Notebook: fitting a minibinder to a PEP-CTERM sorting domain-containing protein from Synechococcales

The target is a PEP-CTERM sorting domain-containing protein from Synechococcales; the sequence shown may be one domain of it. The name refers to a short C-terminal sorting signal found in many bacterial proteins. The binder is a minibinder of 69 residues. Structures and outcomes alike are computed here, not measured, so every statement about binding is a prediction, and whether any of these designs binds in reality is unknown.

Target sequence: MTFETLAQHCKPFIPLLAAPAALLLSQGQAKAVLTYNIFESAGNVVLQTSGSLNLTGATIERNNRCGADGAIIASWALLCTGPNGTYPAYTITGPSSLAGSAAAAASRASGITTQLQGNNSLFSIDNAYVSNTPIISSAIFDSSTLAGFGFTTTGLIGTWTLVGTSETIRVMIGSPETRDGAAAAPGPLPLLGAGAAFGWSRRLRKRIATPLITQPQA

Starting binder sequence: RITANSLEELREYLKKKFGKDKKPVVEKLLASSVEILMLNSDPENQYALLQDPEGRTYIIEGDTLTLAA

Predicted starting complex, target first:
């Protein structure tokens, strides 16, 4: 019985139907930018990754862990997706905090584990991650709003570089679909391709505004 | 250092670490039955996020305790 095991109610695997052949062809192009997308969906805040990283040359400093299945703590520039786990952490440079007041553990999290932690200059990711493949993971914060988290500006709010490489990590406020323009990809394809759409498309709308004591029953 | 392995150990740690602090946020925390939302007890990166039954969230980082907005 450890406190971390109490928080480790791993979210069920999200069944991802095989993408159509066209989507598989799109995956041949590796984007070198990991993006944390933070947006509202169905009364919740969604934290969702897109993009990929090439970790060749990156500097491993030590292991790190989030301490929860998904989290946002703006004052630490801490973003966690996927289930809690201890994984190798790479040294990053960039902001030690984000604007905003968010301090919350997620109601549920899915996909591979990632943790950005700006105030300690570390980024960790599931050690089974293979460079240049899509980073697909998320964390969902029930009954939350961007405004309640203090994310009032859409667009880019932080960028980090993995030391030893030219790879970058960024945090973007706003839905990837809306930010990238509906005309460019109006349909389910962009939402299904990078996992950007998974967590929110079936969301239960929650009312209000109590701080999160979540029972992500699953 | 946050080295607790149970809620009771966490309560003892908090009383030892903050028990002399008379600030209202500390007194409220110590009197409350809290849930642990996040915990990292690694020596070089210690932090916790706690929540009381009224939904208030407390952030502990090293020797610092604050109420999250």
């Amino acid at each position: 019985m450890t406190f971390e095991t109490l928080a480790q109610h791993c979210k069920p695997f999200i069944p991802l139907l095989a993408a159509p052949a066209a989507l598989l062809l799109s995956q041949g192009q590796a984007k070198a930018v990991l993006t944390y997308n933070i947006f509202e969906s169905a009364g919740n805040v969604v934290l969702q990754t897109s993009g990929s990283l090439n970790l060749t040359g990156a500097t491993i400093e030590r292991n790190n862990r989030c301490g929860a299945d998904g989290a946002i703590i703006a004052s630490w520039a801490l973003l966690c997706t996927g289930p809690n786990g201890t994984y190798p952490a790479y040294t990053i440079t960039g902001p030690s905090s984000l604007a905003g007041s968010a301090a919350a553990a997620a109601s549920r999290a899915s996909g591979i584990t990632t943790q950005l932690q700006g105030n300690n200059s570390l980024f960790s990711i599931d050690n089974a991650y293979v460079s240049n493949t899509p980073i697909i993971s998320s964390a969902i914060f029930d009954s939350s709003t961007l405004a309640g988290f203090g994310f009032t500006t859409t667009g880019l709010i932080g960028t980090w570089t993995l030391v030893g490489t030219s790879e970058t990590i960024r945090v973007m406020i706003g839905s990837p679909e809306t930010r990238d323009g509906a005309a460019a990809a109006p349909g389910p394809l962009p939402l299904l391709g990078a996992g950007a759409a998974f967590g929110w498309s079936r969301r239960l709308r929650k009312r209000i505004a109590t701080p999160l004591i979540t029972q992500p029953q699953a | 250092r946050i080295t607790a392995n149970s809620l009771e150990e966490l309560r003892e740690y908090l009383k030892k670490k903050f028990g002399k602090d008379k600030k209202p946020v500390v007194e409220k925390l110590l009197a409350s039955s809290v849930e642990i939302l996040m915990l990292n007890s690694d020596p070089e990166n210690q932090y916790a996020l706690l929540q009381d039954p009224e939904g208030r969230t407390y952030i502990i980082e090293g020797d610092t305790l604050t109420l999250a907005a």

The chemical problem is a site with two characters. One side is polar and positively charged: the target's Arg62, Asn63, Asn64 and Arg65, with Gln117 and Asn120 nearby. The other is greasy and mostly shallow: Cys66, Gly67, Ala68, Ala71, Ile73, Leu78 and the run Ala103 to Ala105, with the broad ring of Trp76 standing out among them. A binder has to satisfy the polar groups it covers while also filling the greasy surface closely.

The starting binder meets this site with three neighboring strands and a loop. On strand 2, Met38 lies against Cys66, Ala68, Ala71, Ile73 and Leu78, the backbone of Leu39 hydrogen-bonds to the backbone of Gly67, and Asn40 reaches Asn64 and Arg65. In the loop after it, Asp42 and Glu44 form salt bridges with Arg65 and Arg62, and Asn45 hydrogen-bonds to Asn64, Gln117 and Asn120. On strand 3, Tyr47 spans polar and greasy ground, while Leu49 covers Ala103 and Ala104. On strand 4, Ile59 and Glu61 both sit by Trp76. This is the first baseline.

The first step is N45Y, in the binder loop between strands 2 and 3. The replacement is predicted to destabilize the complex, and the baseline stays as it was. Asn45 had hydrogen bonds to the target's Asn64, Gln117 and Asn120. Tyr45 has one, to Asn119, and rests against Asn120. The binder also shifts on the target, and Asp42 loses its salt bridge with Arg65. A likely reason is size: the bulky ring cannot take the place of a small amide among these polar side chains.

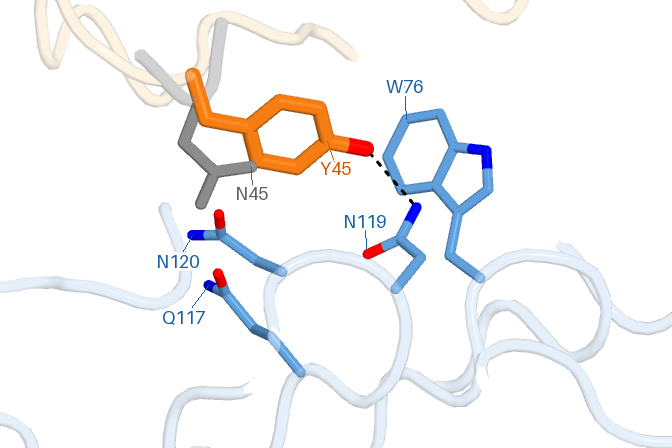
Close-up of N45Y with the old side chain in gray, the new one in orange and the target's Trp76, Gln117, Asn119 and Asn120 in blue, the old binder laid onto the new pose. The close-ups each come from a single predicted structure, whose polar contacts are dashed; a bond that most other predictions lack is treated as absent in the text.

The next step is N40T, near the end of binder strand 2. It brings a large predicted loss, so Asn40 stays. In the baseline, the Asn40 side chain hydrogen-bonds to Asn64 and to the backbone of Arg65, and it also lies against Arg65. Thr40 keeps only slight contact with Arg65 and Cys66. Threonine is shorter and has no amide, which probably leaves it unable to replace those bonds. The pose moves as well, and Tyr47 comes away from Leu78.

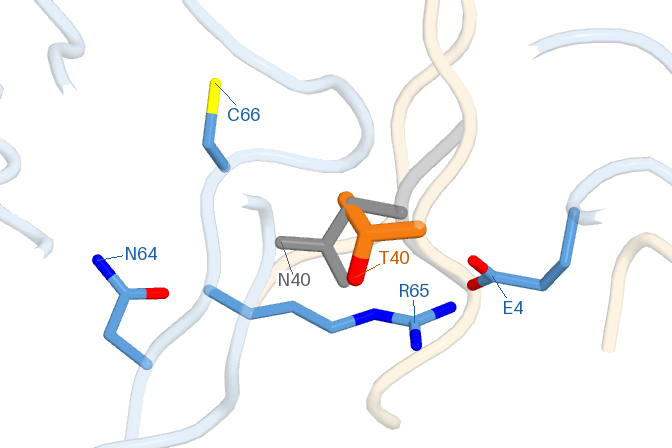
Close-up of N40T, with the target's Glu4, Asn64, Arg65 and Cys66 drawn.

Two replacements come together in the following step, L37M + S41E, one on strand 2 and one in the loop just after it. The pair is predicted to bind about as well as the baseline, which is kept. Leu37 had only light contact with Gly67, Ala68 and Ala105 of the target; Met37 settles more firmly against Ala105. Ser41 grazed Arg65, and Glu41 finds no lasting partner on the target, despite the positive charge nearby. Asp42 also loses its salt bridge with Arg65. Gains and losses may cancel, but the pair cannot show what either replacement does alone.

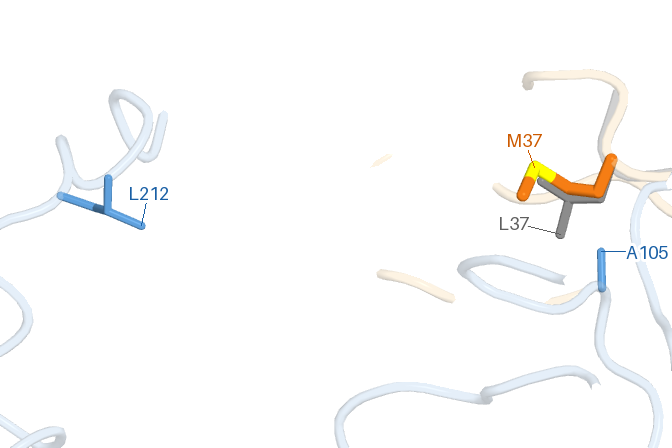
Close-up of L37M, with the target's Ala105 and Leu212 drawn.

The next step is T57K + E61F, both on strand 4. The predicted effect is positive, and both replacements are carried forward into a new baseline. Thr57 made only light contact with Ala103, whereas the Lys57 side chain hydrogen-bonds to that residue's backbone. Glu61 had hydrogen bonds to Trp76 and Asn119 and lay against Trp76; Phe61 gives up the bonds and lies against both residues. An aromatic ring plausibly suits the tryptophan better than a charged carboxylate does. Still, the two changes arrive together, so the gain cannot yet be assigned to either. It also comes despite the loss of the salt bridge between Asp42 and Arg65.

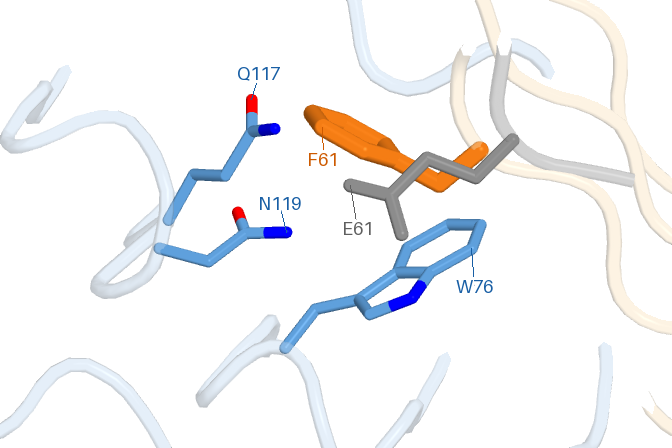
Close-up of E61F, with the target's Trp76, Gln117 and Asn119 drawn.

Step five is Q51E, on strand 3. The predicted effect is neutral, and Gln51 is retained. Neither the old side chain nor the new one has a steady contact with the target. The pose shifts a little, but no listed contact changes with it. The simplest reading is that this position lies outside the working interface, so adding a negative charge has little to act on.

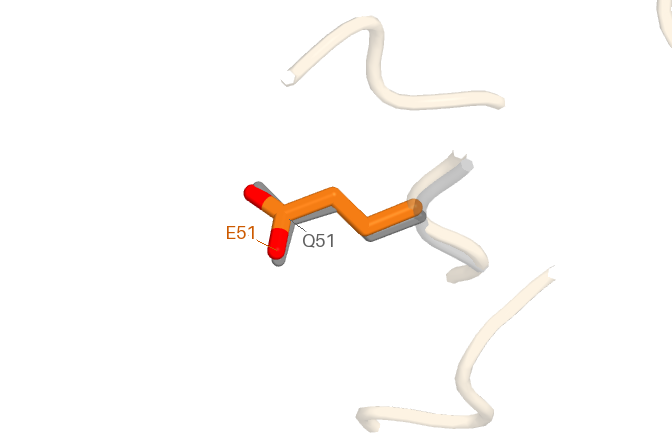
Close-up of Q51E, the old binder laid onto the new pose, with no target residue close enough to be drawn.

Next comes L39V, on strand 2 between Met38 and Asn40. It is predicted to stabilize the complex, and Val39 joins the baseline. The direct contact does not change: in both versions the backbone at position 39 hydrogen-bonds to the backbone of Gly67. Around it the pose shifts. Met38 regains Cys66 but leaves Leu78, Asn45 loses its bond to Asn120, and Phe61 leaves Asn119. These contacts do not account for the gain. One possible reason is that valine, branched close to the backbone, favors the extended shape of a strand.

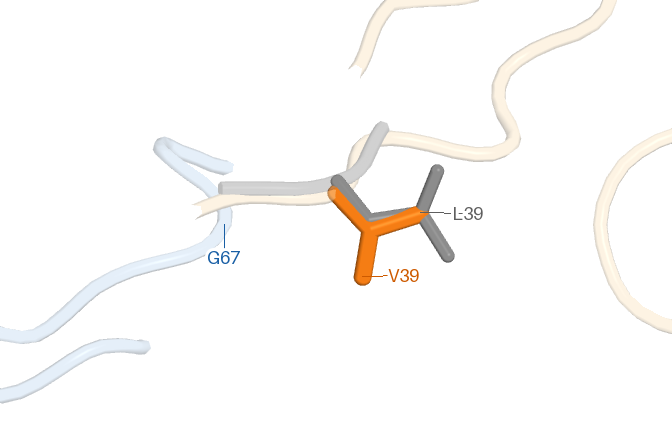
Close-up of L39V, with the target's Gly67 drawn.

The next step is Y47N, on strand 3. The predicted loss is large, and Tyr47 remains. The Tyr47 side chain hydrogen-bonds to the backbone of Arg65 and Cys66 and to Gln115, and its ring covers Cys66 and Trp76. Asn47 keeps only the contact with Trp76. Met38 moves to touch Gly67 and Trp76 while leaving Ala71, and Phe61 returns to Asn119, but these new contacts do not make up the difference. Asparagine is probably too small, and lacks the aromatic ring, to do both of tyrosine's jobs.

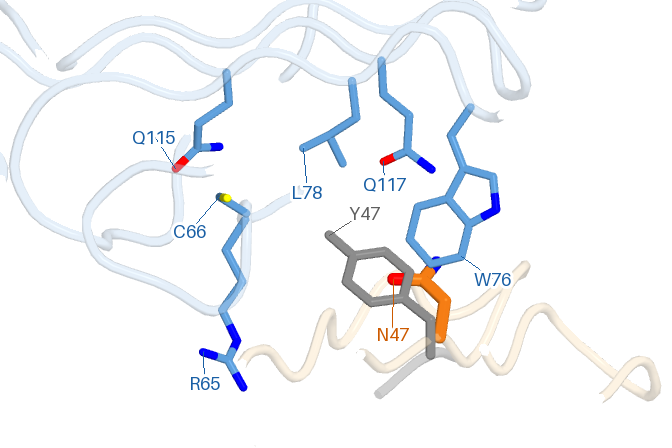
Close-up of Y47N, with the target's Arg65, Cys66, Trp76, Leu78, Gln115 and Gln117 drawn.

Step eight is L37Y + Y47H, on the neighboring strands 2 and 3. This pair is predicted to bind worse than the baseline, so neither replacement is kept. Tyr37 gains a firm contact with Ala105. His47 still hydrogen-bonds to the backbone of Cys66 and lies against Trp76, but it loses the bonds to Arg65 and Gln115. Asn40 picks up a hydrogen bond to Arg65. Histidine is smaller than tyrosine and has no hydroxyl, which may explain the lost reach, though two changes are mixed here.

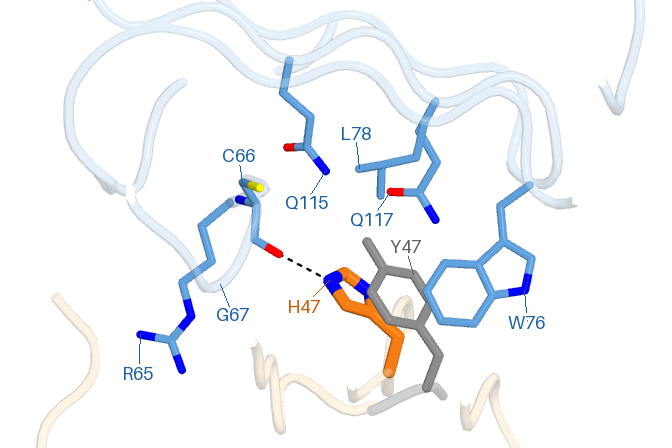
Close-up of Y47H, the old binder laid onto the new pose, with the target's Arg65, Cys66, Gly67, Trp76, Leu78, Gln115 and Gln117 drawn.

The next step, F61E, puts glutamate back on strand 4 while Lys57 stays in place. The predicted effect is negative, and Phe61 is kept. Glu61 recovers hydrogen bonds to Trp76 and Asn119 and still lies against Trp76. Elsewhere Met38 touches Leu78, Asn45 reaches Asn120 and Leu49 meets Ile73. So the contact list grows while the predicted binding falls. A plausible reason is the cost of holding a charged group against a greasy ring. With position 61 tested alone, phenylalanine looks like a real part of the earlier gain from T57K + E61F; the share owed to Lys57 stays open.

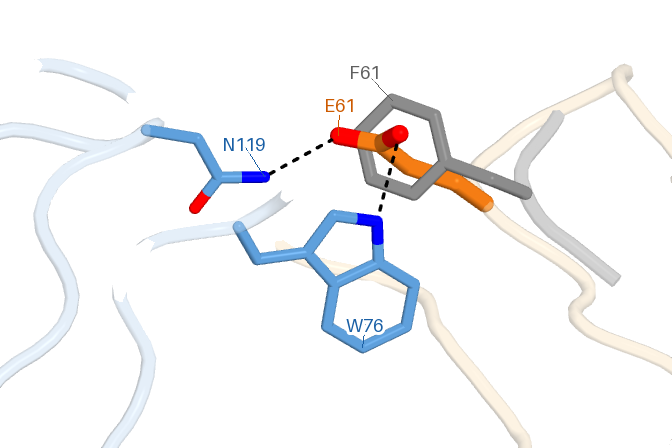
Close-up of F61E, the old binder laid onto the new pose, with the target's Trp76 and Asn119 drawn.

Then comes L37N, on strand 2. It is predicted to bind far worse, and Leu37 stays. Leu37 touches Gly67, Ala68 and Ala105 only lightly, so its contacts alone would not suggest so large an effect. With Asn37, the modelling no longer settles on a reliable way for the binder to sit, which leaves no trustworthy new contacts to compare. The polar amide may be a poor match for this greasy position, where methionine was tolerated alongside S41E.

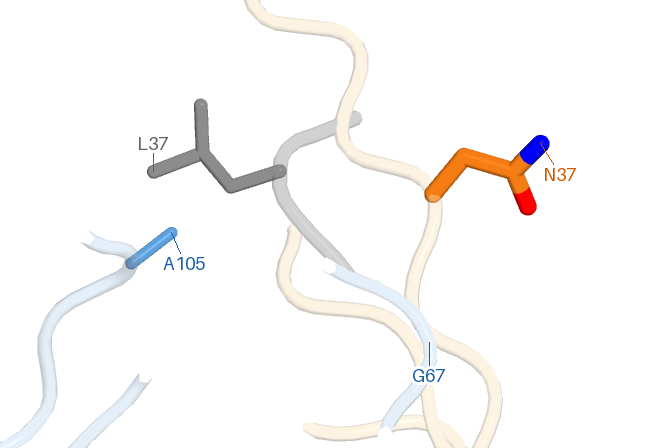
Close-up of L37N, the variant laid onto the earlier design's pose, with the target's Gly67 and Ala105 drawn.

The next step is F61W, again on strand 4. The replacement leaves predicted binding essentially unchanged, and the baseline keeps Phe61. Both side chains lie against Trp76, and no other contact is gained or lost. Beside the loss seen with glutamate, this suggests that a large aromatic ring is what matters here, and that either of these two will serve.

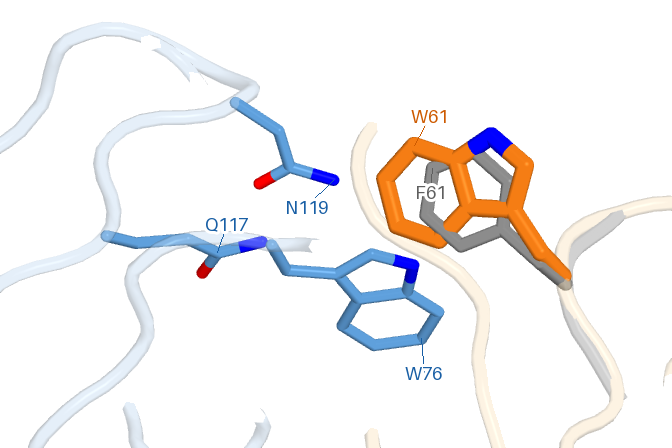
Close-up of F61W, with the target's Trp76, Gln117 and Asn119 drawn.

Next is M38Q, in the middle of strand 2. A large predicted loss follows, and Met38 is kept. Met38 lies against Cys66, Ala68, Ala71 and Ile73, the greasy heart of the site. Gln38 is of similar length but carries a polar amide, and the model can no longer place the binder with any certainty. Since length barely changes, polarity is the likely culprit: these neighbors offer an amide little in return for burying it.

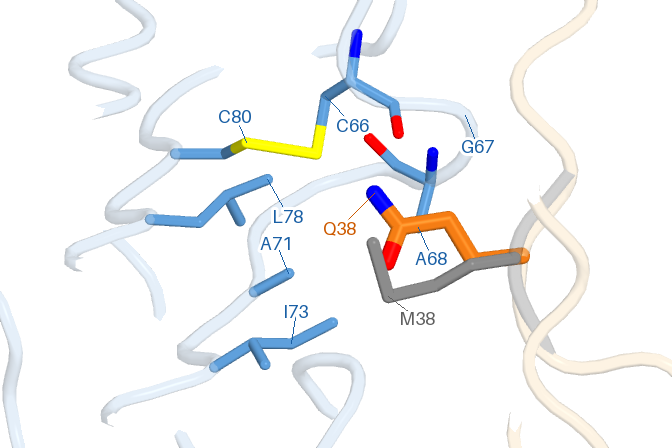
Close-up of M38Q, the variant laid onto the earlier design's pose, with the target's Cys66, Gly67, Ala68, Ala71, Ile73, Leu78 and Cys80 drawn.

The following step is V39L + L50F, on strands 2 and 3. Together they are predicted to destabilize the complex, and the baseline keeps Val39 and Leu50. The backbone bond from position 39 to Gly67 survives, and neither Leu50 nor Phe50 has a steady contact with the target. Asn45 even regains Asn120, and Phe61 regains Asn119. The contacts therefore do not explain the loss. It agrees with the earlier preference for valine over leucine at position 39, but the larger ring at position 50 could also contribute.

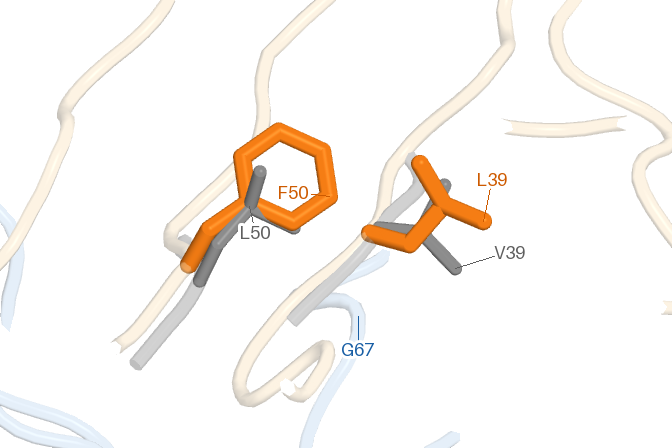
Close-up of V39L + L50F, with the target's Gly67 drawn.

Step fourteen is Y47H, this time on its own. It is predicted to bind far worse, so Tyr47 stays. His47 keeps its place against Trp76 but loses every hydrogen bond that Tyr47 made. The damage spreads: the backbone bond between Val39 and Gly67 is lost, as is the one from Asn45 to Asn64, and Met38 leaves Ala71. Histidine's smaller ring, without tyrosine's hydroxyl, is again the probable cause. The loss is larger than when L37Y came with it, so Tyr37 may offer partial compensation, though it has not been tried alone.

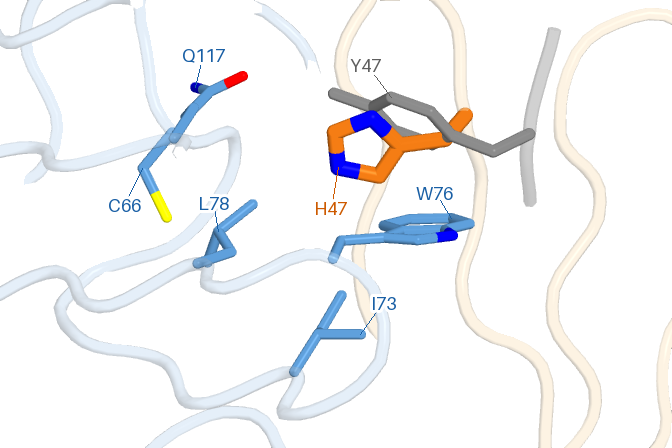
Close-up of Y47H, the old binder laid onto the new pose, with the target's Cys66, Ile73, Trp76, Leu78 and Gln117 drawn.

The next step is N45V + I60K, one in the loop and one on strand 4. The pair brings a large predicted loss, and neither is kept. Asn45 hydrogen-bonds to Asn64 and Gln117; Val45 makes only slight contact with Arg62 and Asn120. Position 60 touches Trp76 lightly in either form. Tyr47 gains contact with Gln117, without rescuing the complex. Valine cannot hydrogen-bond through its side chain, a likely part of the problem, but the share due to Lys60 is unknown.

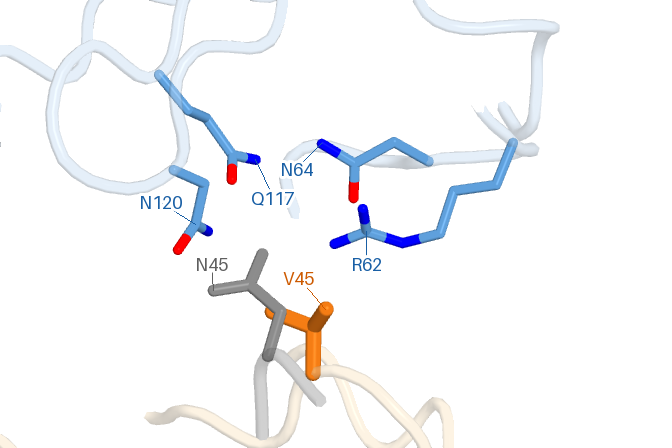
Close-up of N45V, with the target's Arg62, Asn64, Gln117 and Asn120 drawn.

Next is K57R, on strand 4. The predicted effect is close to nil, and Lys57 remains. Both side chains hydrogen-bond to the backbone of Ala103, and nothing else in the interface changes. Lysine and arginine are both long and positively charged, so they are plausibly interchangeable here.

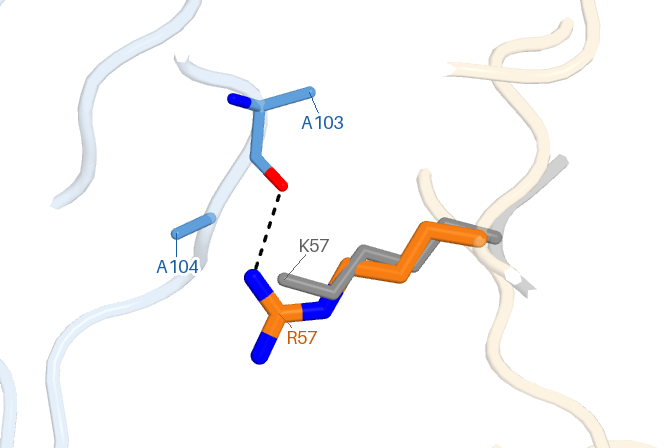
Close-up of K57R, with the target's Ala103 and Ala104 drawn.

The next step is S41P, in the loop just after strand 2. It is predicted to bind better, and Pro41 enters the baseline. Pro41 itself only grazes Arg65, where Ser41 had no steady contact. The larger changes are nearby: Met38 leaves Cys66 and Ala68 for Gly67, while Tyr47 lies against Gly67 and hydrogen-bonds to its backbone instead of that of Arg65. Proline's rigid ring may hold the loop in a favorable shape, but the contacts alone do not prove it.

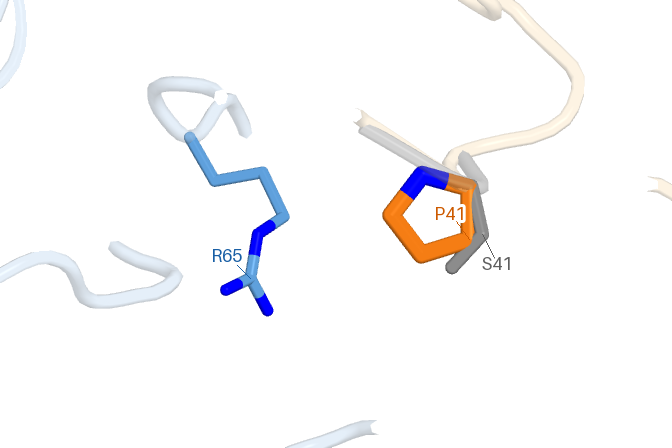
Close-up of S41P, the old binder laid onto the new pose, with the target's Arg65 drawn.

No further replacement follows, so this baseline is the best design of the series. It carries L39V + S41P + T57K + E61F and is predicted to bind far better than the starting binder.

Final binder sequence: RITANSLEELREYLKKKFGKDKKPVVEKLLASSVEILMVNPDPENQYALLQDPEGRKYIIFGDTLTLAA

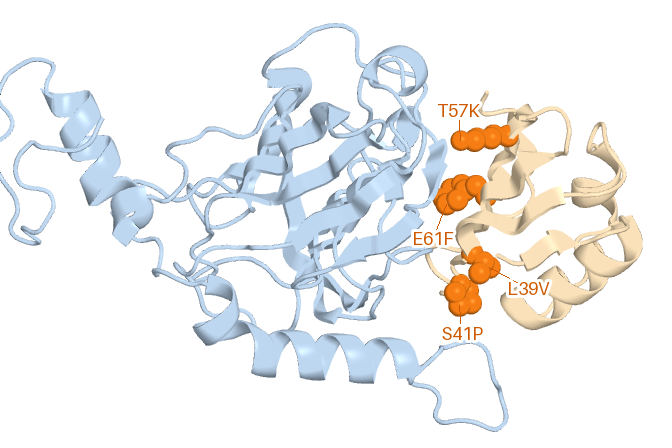
The whole final complex, with the target in pale blue, the binder in pale orange and the side chains that differ from the start shown as orange spheres.

What the predictions favor on this target is a greasy center with a precise polar rim. At the center, binder position 38 calls for a flexible, nonpolar side chain such as methionine against Gly67, Ala71, Ile73 and Ala105; glutamine there is costly. Position 37 should also stay nonpolar, since asparagine is costly despite the light contacts. Position 61 wants a large aromatic, phenylalanine or tryptophan, against Trp76, and not glutamate, even though glutamate makes more hydrogen bonds. Position 47 wants tyrosine, which joins a broad ring to hydrogen bonding; asparagine and histidine both fall well short.

On the rim, asparagine is the best residue tried at positions 40 and 45. Threonine fails at 40 and tyrosine at 45, and valine at 45 does badly in company with I60K. Glu44, never varied, keeps a salt bridge with Arg62 in the final design and is sensibly left alone. The salt bridge from Asp42 to Arg65 seems less essential, because predicted binding improved in a step that lost it. At position 57, lysine and arginine serve equally well, though the benefit of lysine over threonine was never separated from that of Phe61.

Two gains come from positions with little side-chain contact of their own: valine at 39 and proline at 41. They suggest that the shape of the binder's backbone matters too, though that remains an inference. The broader caution is to avoid placing polar or charged groups against the greasy center, to avoid trading the rim's asparagines for side chains that cannot replace their bonds, and not to judge a design by its number of contacts alone.